# A nanobody against a Paraburkholderia tropica response regulator

Target, a response regulator from Paraburkholderia tropica (possibly one domain of it): MPRVLVVDDLAAARQAIVALLALEGFDVRAAASGPEAVDLVREWPPHVVVLDVTMPEHDGFAVAAVLRGLRSTAEAVIVATTGYDIDELKAKGPLENFDALFLKGEDGALLTTLIRTAIVQKGEAA

Starting nanobody, numbered sequentially along the chain: QVQLVESGGGLVQPGGSLRLSCAASGFTISTYLMGWYRQAPGKQRELVARFLLGGPASYADSVKGRFTISGDNAKNTVYLQMNSLKPEDTAVYYCNAINLLLLDAGGGFDYWGQGTQVTVSS

Computed backbone of the complex, before any changes:
């Protein structure tokens, strides 16, 4: 059962994503901030991190970079969630630390599909 | 190289139908978020329909129930079936492809066709 960490500072969005993924059979935990996420992954290393990059109070791109530097999450699938359009997203920060992109407003089933596909692709990269 | 080539536009009377095609090359459509956008003169480009092949589709409210996005993986082609056309549907229609699996973060991940004109006029 893949472990998924959801990082989003907006409680309603965070709770909705957690509920969706738990229903789909993932082992889900959540963090409201980058620092909280970093503390949590030390004791509970996730296979997948779903990370909101549109949060105004902290830099989701920087959080992704930090997670790539930690042994527990260096090889995790990191999915960016965004309310930006693609051109805005490209201007906001580097995408090199993410494996997949979920556009907010799309059906939640797309997020589940992206996670499952990205896990398989990362496992096949060898 | 990624290419998207739209076809099937034209002049049609109100209430009529058209089917747009978007032939893709350089990638497999089943792994991309495929979509149709449209732009009328003097207006911003707007989403019409978008889906990942095999998943649920998203539609603009103004086209729900009239337009259907679909795909043929064997032909690597995406379609937009447009029924009950109205003068307000007059626009250039663009095919769009987004690689949500960011496999080449250094390259482009969203791609556009050149567009096909749809004109709905009595």
């Amino acid at each position: 059962m893949p472990r998924v960490l959801v990082v989003d500072d907006l409680a309603a969005a965070r709770q909705a994503i957690v509920a969706l993924l738990a229903l789909e059979g993932f082992d889900v935990r959540a963090a409201a901030s980058g620092p909280e996420a970093v503390d949590l992954v030390r004791e509970w290393p996730p296979h997948v991190v779903v990370l909101d990059v549109t949060m105004p109070e902290h830099d989701g791109f920087a959080v992704a970079a930090v997670l790539r530097g930690l042994r527990s999450t260096a090889e995790a699938v990191i999915v960016a969630t965004t309310g930006y359009d693609i051109d805005e997203l490209k201007a906001k920060g580097p995408l090199e630390n993410f494996d997949a992109l979920f556009l907010k407003g799309e059906d939640g089933a797309l997020l589940t599909t992206l996670i499952r596909t990205a896990i398989v692709q990362k496992g096949e990269a060898a | 190289q990624v290419q998207l080539v739209e076809s099937g536009g034209g002049l049609v009377q109100p209430g009529g139908s058209l089917r747009l095609s978007c032939a893709a090359s350089g990638f497999t459509i089943s792994t991309y978020l495929m979509g149709w956008y449209r732009q009328a003169p003097g207006k911003q480009r707007e989403l019409v329909a978008r889906f990942l092949l095999g998943g649920p589709a998203s539609y603009a409210d103004s086209v729900k129930g009239r337009f259907t996005i679909s795909g043929d993986n064997a032909k690597n082609t995406v379609y937009l079936q447009m029924n009950s056309l109205k003068p307000e549907d007059t626009a250039v229609y663009y095919c769009n492809a987004i690689n949500l699996l960011l496999l080449d973060a250094g390259g482009g991940f969203d791609y556009w066709g050149q567009g096909t004109q749809v004109t709905v006029s009595s």

Every structure and binding outcome here came from computation, and none was measured.

## The CDR3 leucines and the R50 salt bridge

The first trial was L100F in CDR3. Binder L100 packed against target L101, L110 and L114 and shared a backbone hydrogen bond with target L101. Relative to the parent sequence, the mutation was predicted to weaken the association. The variant could not be placed reliably. Phenylalanine is also hydrophobic, so its rigid ring was probably the wrong shape for this cluster of leucines.

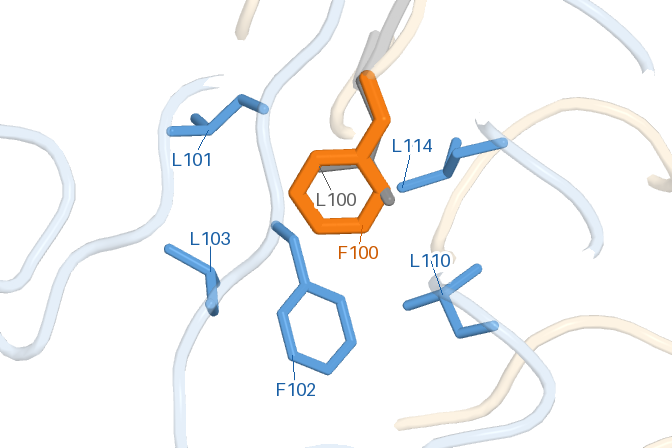
L100F beside target L101, L110 and L114, with the old side chain in gray, the new one in orange and the target's residues in blue. Each close-up shows one of several predicted models, with close polar atoms joined by dashes; the text counts only contacts that most of the models share.

Next, L102W replaced a binder leucine that lay against target F98, D99, A100 and L101. The variant's predicted grip was looser than before. No dependable pose emerged, but the large indole may have been too bulky to sit so close to the target's strand.

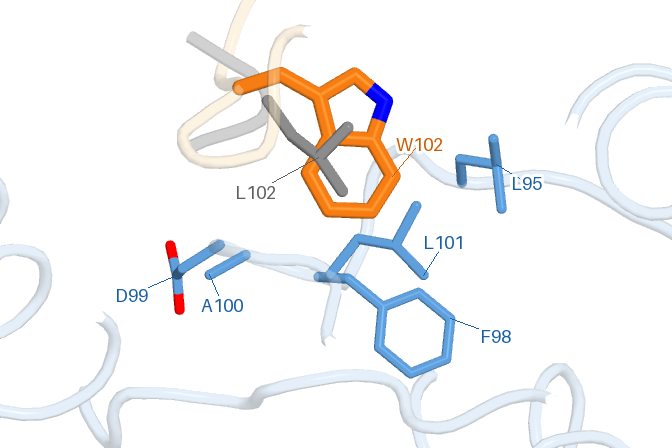
L102W with target L95, F98, D99, A100 and L101.

L101F changed the binder leucine resting on target T117 and A118. The nanobody was predicted to bind about the same, and the leucine stayed. With the pose uncertain, the result suggested only that this site on the target's helix had more room for a ring than position 100 did.

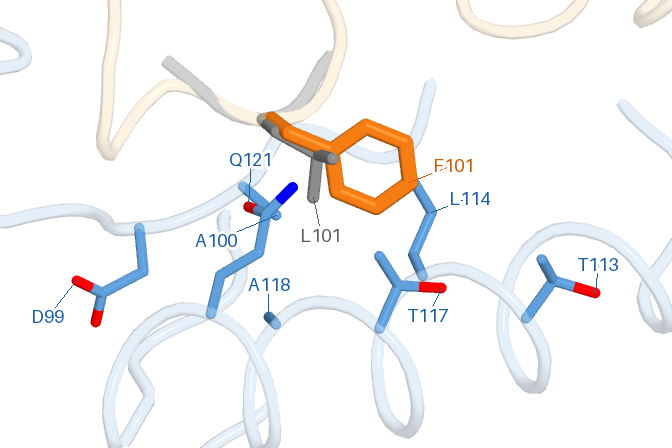
L101F near target L114, T117, A118 and Q121.

In CDR2, R50I removed the arginine that formed a salt bridge with target E106. This variant was expected to associate less readily than the parent sequence. Its placement was unresolved, but isoleucine cannot pair with a carboxylate, so the missing charge partner was the likely cause.

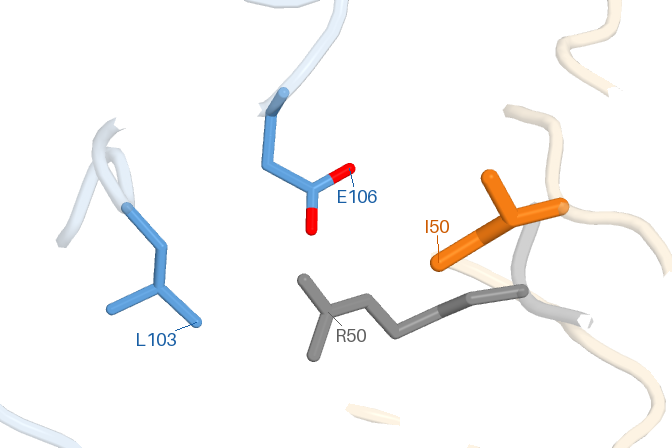
R50I with target L103 and E106.

L102M returned to the binder leucine on target F98 through L101. The mutation left the predicted association essentially unaltered and was not kept. Although the model settled on no firm pose, methionine is flexible and close to leucine in size, and it plausibly fitted where tryptophan had not.

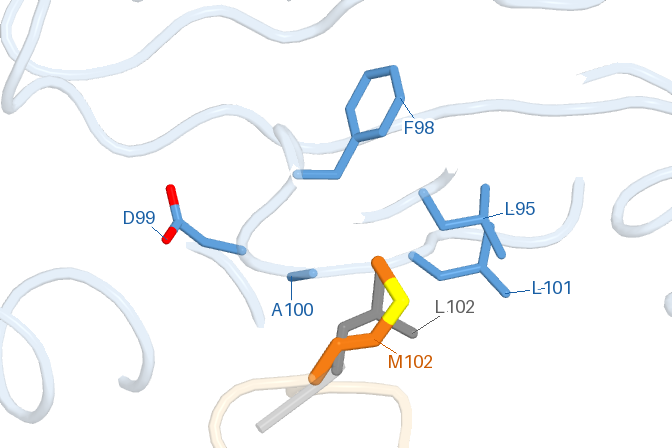
L102M alongside target F98, D99, A100 and L101.

A105L enlarged a CDR3 alanine that had no consistent contact with the target. The modelled grip was about as tight as before, so the parent sequence stood. There was no trustworthy pose, and nothing indicated that the added carbons had found a partner.

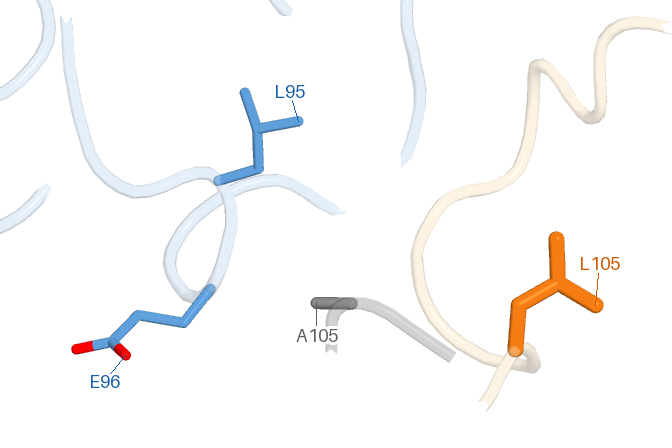
The A105L variant laid onto the earlier design's pose, near target L95 and E96.

## The CDR2 turn and the edges of CDR3

G55Y put a side chain on a CDR2 glycine that made no lasting target contact. It was predicted to make the nanobody bind better, and the variant became the parent sequence. Y55 packed on target A109 and hydrogen-bonded to target T113. Tyrosine probably suited this helix by offering a ring to the alanine and a polar group to the threonine. Those gains apparently outweighed the contacts lost between binder L101 and target A118 and between binder L102 and target F98.

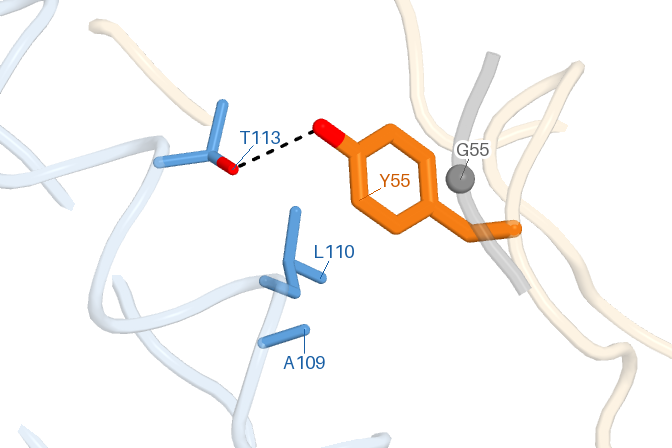
G55Y with target A109, L110 and T113.

L103Q swapped the CDR3 leucine lying on target Q121 for a polar residue. The variant was computed to associate about as readily as the parent sequence and was not adopted. Binder Q103 only grazed target Q121, while binder L102 regained target F98. Hydrophobic packing at this polar edge seemed to matter little.

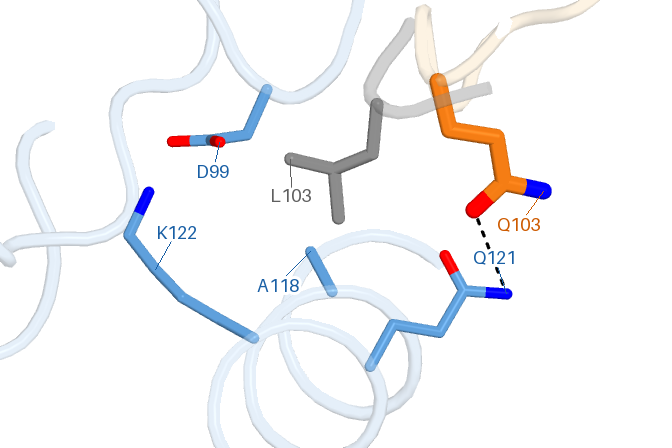
L103Q near target A118, Q121 and K122.

D110R reversed a charge in CDR3. Binder D110 packed on target I86 and K90 and formed a salt bridge with that lysine, but also sat near the like charge of target D87. The mutation weakened the predicted association. No reliable pose was obtained. Arginine might have complemented D87, but it would also have brought positive charge next to K90, which may have cost more.

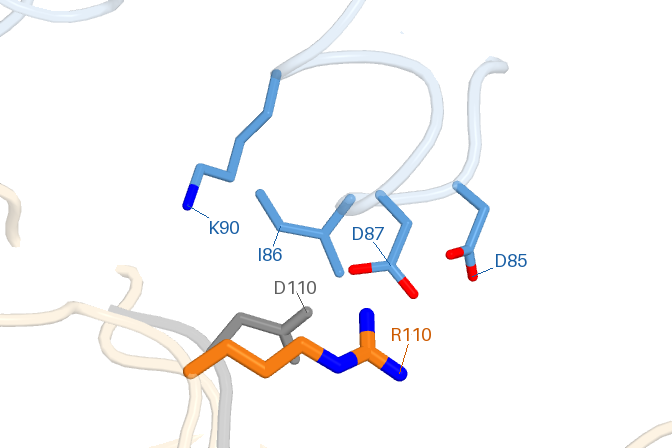
D110R with target I86, D87 and K90.

## Around target E106 and the L101 strand

In CDR1, L33F enlarged a leucine that only brushed target L103 and E106. The predicted grip was looser than before. Yet F33 packed on both residues, and binder L101 recovered its contact with target A118. The contacts did not explain the loss, a reminder that touching more of the target need not improve a design.

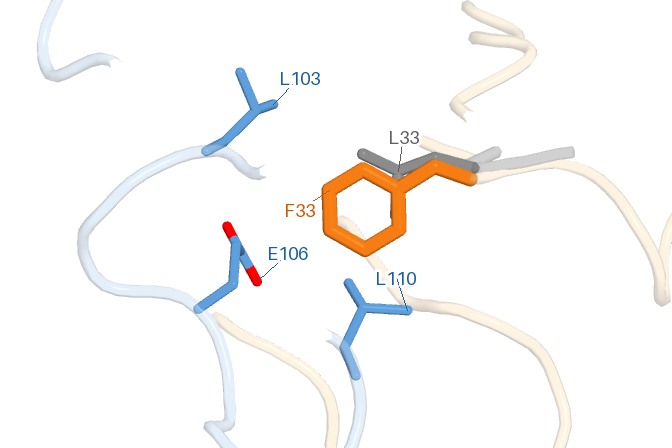
L33F with target L103, E106 and L110.

L100D placed an acid at the binder position that packed among target L101, L110 and L114 and paired with the backbone of target L101. It was predicted to make the nanobody bind far worse. The complex could not be modelled with confidence. Aspartate would have given up the hydrophobic packing and put a charge among leucines, probably a much heavier penalty than the poor fit of phenylalanine.

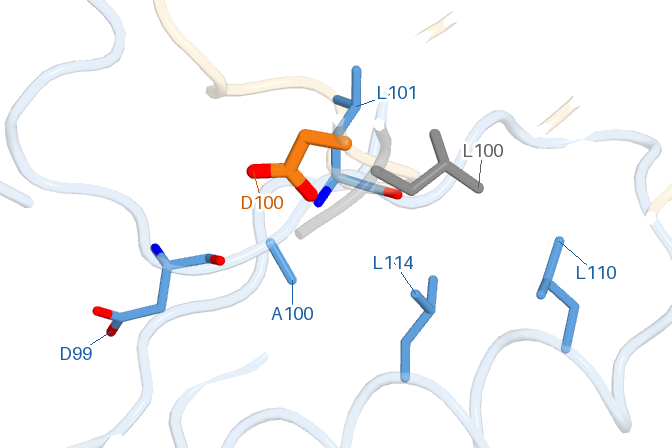
The L100D variant laid onto the earlier design's pose, beside target L101, L110 and L114.

S58L replaced a CDR2 serine that hydrogen-bonded to target E106. The variant was predicted to associate more readily and became the parent sequence. L58 itself made only glancing contact with target G105 and E106. Elsewhere, binder L33 now packed on target E106, binder L102 on target F98, and binder L103 on target K122. The benefit may have been indirect, through a small shift in how the nanobody sat, and the serine's hydrogen bond appeared dispensable.

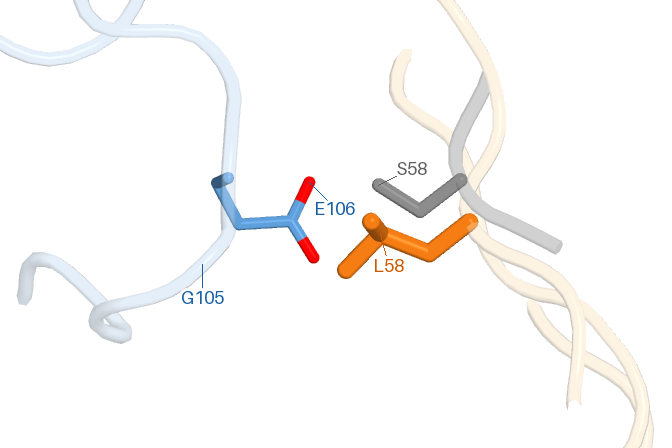
S58L beside target G105 and E106.

L102F tried another ring in place of binder L102, which packed along target F98 through L101 and now shared a backbone hydrogen bond with target D99. Relative to the parent sequence, the computed association weakened. F102 kept the backbone bond but lost the packing, and binder D110 no longer packed on target K90. Taken with tryptophan and methionine, this pointed to a site shaped for an aliphatic side chain.

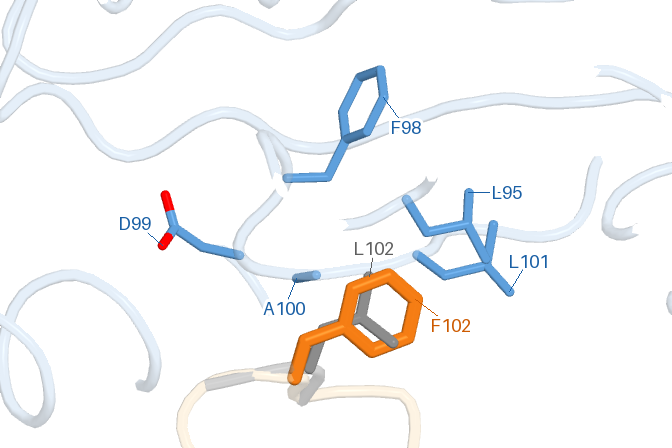
L102F with target L95, F98, D99, A100 and L101.

L33G stripped the side chain from binder L33, which by then packed on target E106. The modelled grip was far looser than before. G33 had no stable contact with the target. Glycine may have left a cavity or made the nanobody's backbone too flexible. Since phenylalanine had also fared worse, a medium-sized side chain seemed to suit the position.

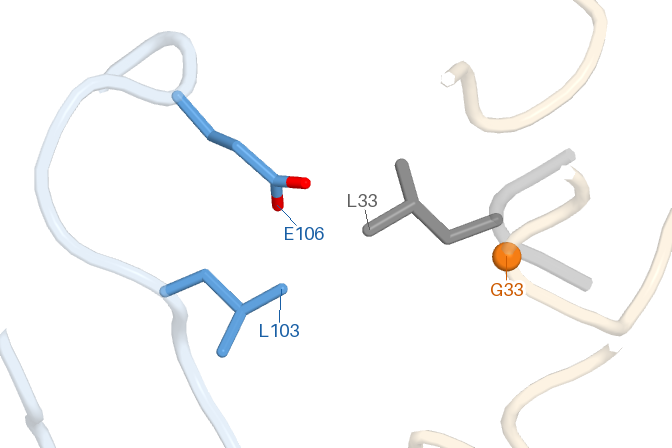
L33G near target L103 and E106.

## The target's I86 helix and the CDR2 face

D110Y neutralized the binder aspartate that packed on target I86 and K90, paired with the lysine's charge and lay close to target D87. The nanobody was predicted to bind much as before, and the aspartate was retained. Y110 packed on target I86, D87 and K90 and hydrogen-bonded to D87, while binder Y55 gained packing on target T113. These contacts, with relief of the repulsion from D87, plausibly offset the lost salt bridge. The trouble with arginine had therefore probably gone beyond losing that bridge.

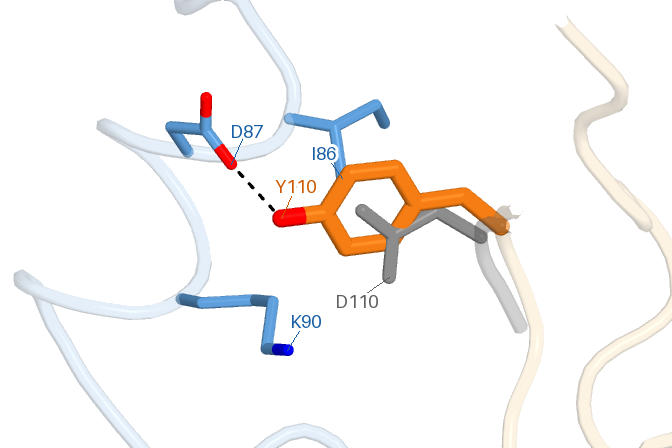
D110Y with target I86, D87 and K90.

L58F altered the binder leucine that lightly touched target G105 and E106. The variant was expected to associate less readily than the parent sequence. F58 held no persistent target contact, and binder D110 lost its packing on target K90. The stiffer ring may have been unable to settle against this loop as leucine had, so hydrophobicity alone did not seem sufficient.

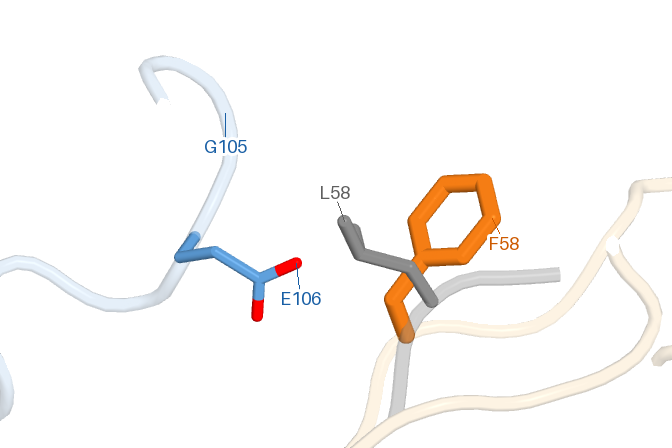
L58F beside target G105 and E106.

F109Y added a hydroxyl to the CDR3 ring that packed on target I86, K90, L95 and L101. The mutation strengthened the predicted association and was carried forward. Y109 kept target I86, L95 and L101 but exchanged K90 for L89. Binder framework residues Y37 and W112 closed onto target I86, binder D110 was no longer close to target D87, and binder L103 left target K122. No hydrogen bond from the hydroxyl was seen, so the gain likely came from better seating around I86 and less charge repulsion.

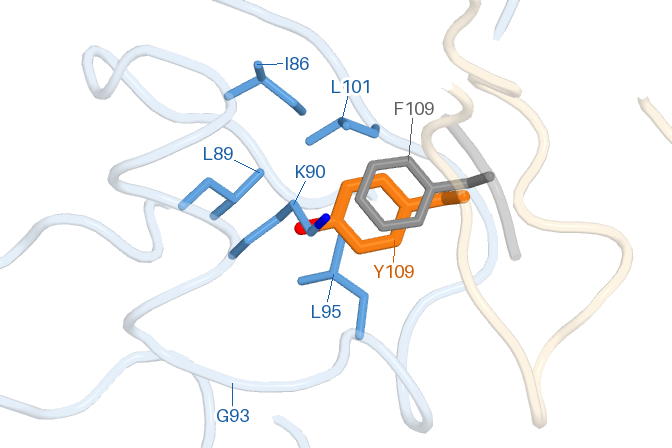
F109Y among target I86, L89, K90, L95 and L101.

L52Y replaced the CDR2 leucine that packed on target L110. The predicted grip was tighter than before, and the mutation was kept. Y52 still lay on target L110. Binder R50 gained packing on target L103, while binder L100 lost its contact with target L110. The broader ring may have covered that leucine better, though the contacts alone did not establish why it helped.

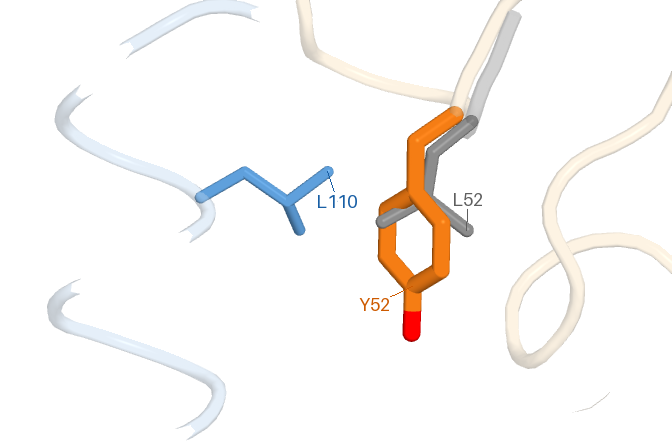
L52Y against target L110.

## The assembled interface

The best design carried L52Y/G55Y/S58L/F109Y. It was predicted to bind far better than the starting nanobody, and its interface was modelled with confidence.

Final sequence: QVQLVESGGGLVQPGGSLRLSCAASGFTISTYLMGWYRQAPGKQRELVARFYLGYPALYADSVKGRFTISGDNAKNTVYLQMNSLKPEDTAVYYCNAINLLLLDAGGGYDYWGQGTQVTVSS

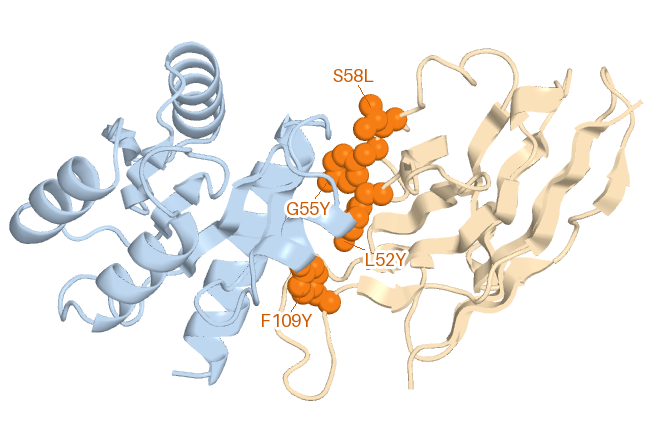
The whole final complex, with the target in pale blue, the binder in pale orange and the side chains that differ from the start as orange spheres.

## What the target wants from a binder

The predictions favored leucines at binder positions 100 and 102. The former packed on target L101 and L114 and paired with the strand's backbone, and the latter lay along target L95 and F98 through L101. Methionine was tolerated at 102. Aromatic rings were disfavored at both positions, and aspartate at 100 strongly so.

Tyrosine was favored at binder positions 52 and 55, over the target helix bearing A109, L110 and T113, and at 109, against target I86, L89, L95 and L101. In the final model, binder Y37, I98 and W112 also enclosed target I86, and binder R45 formed a salt bridge with target D87, though these were never varied.

Near target E106, the predictions favored arginine at binder position 50 for its salt bridge and leucine at 33 and 58. Binder position 110 accepted aspartate or tyrosine, and the changes tried at 101, 103 and 105 made little difference. Besides rings or an acid among the central leucines, the predictions argued against removing the charge at 50, arginine at 110, phenylalanine at 33 or 58, and especially glycine at 33.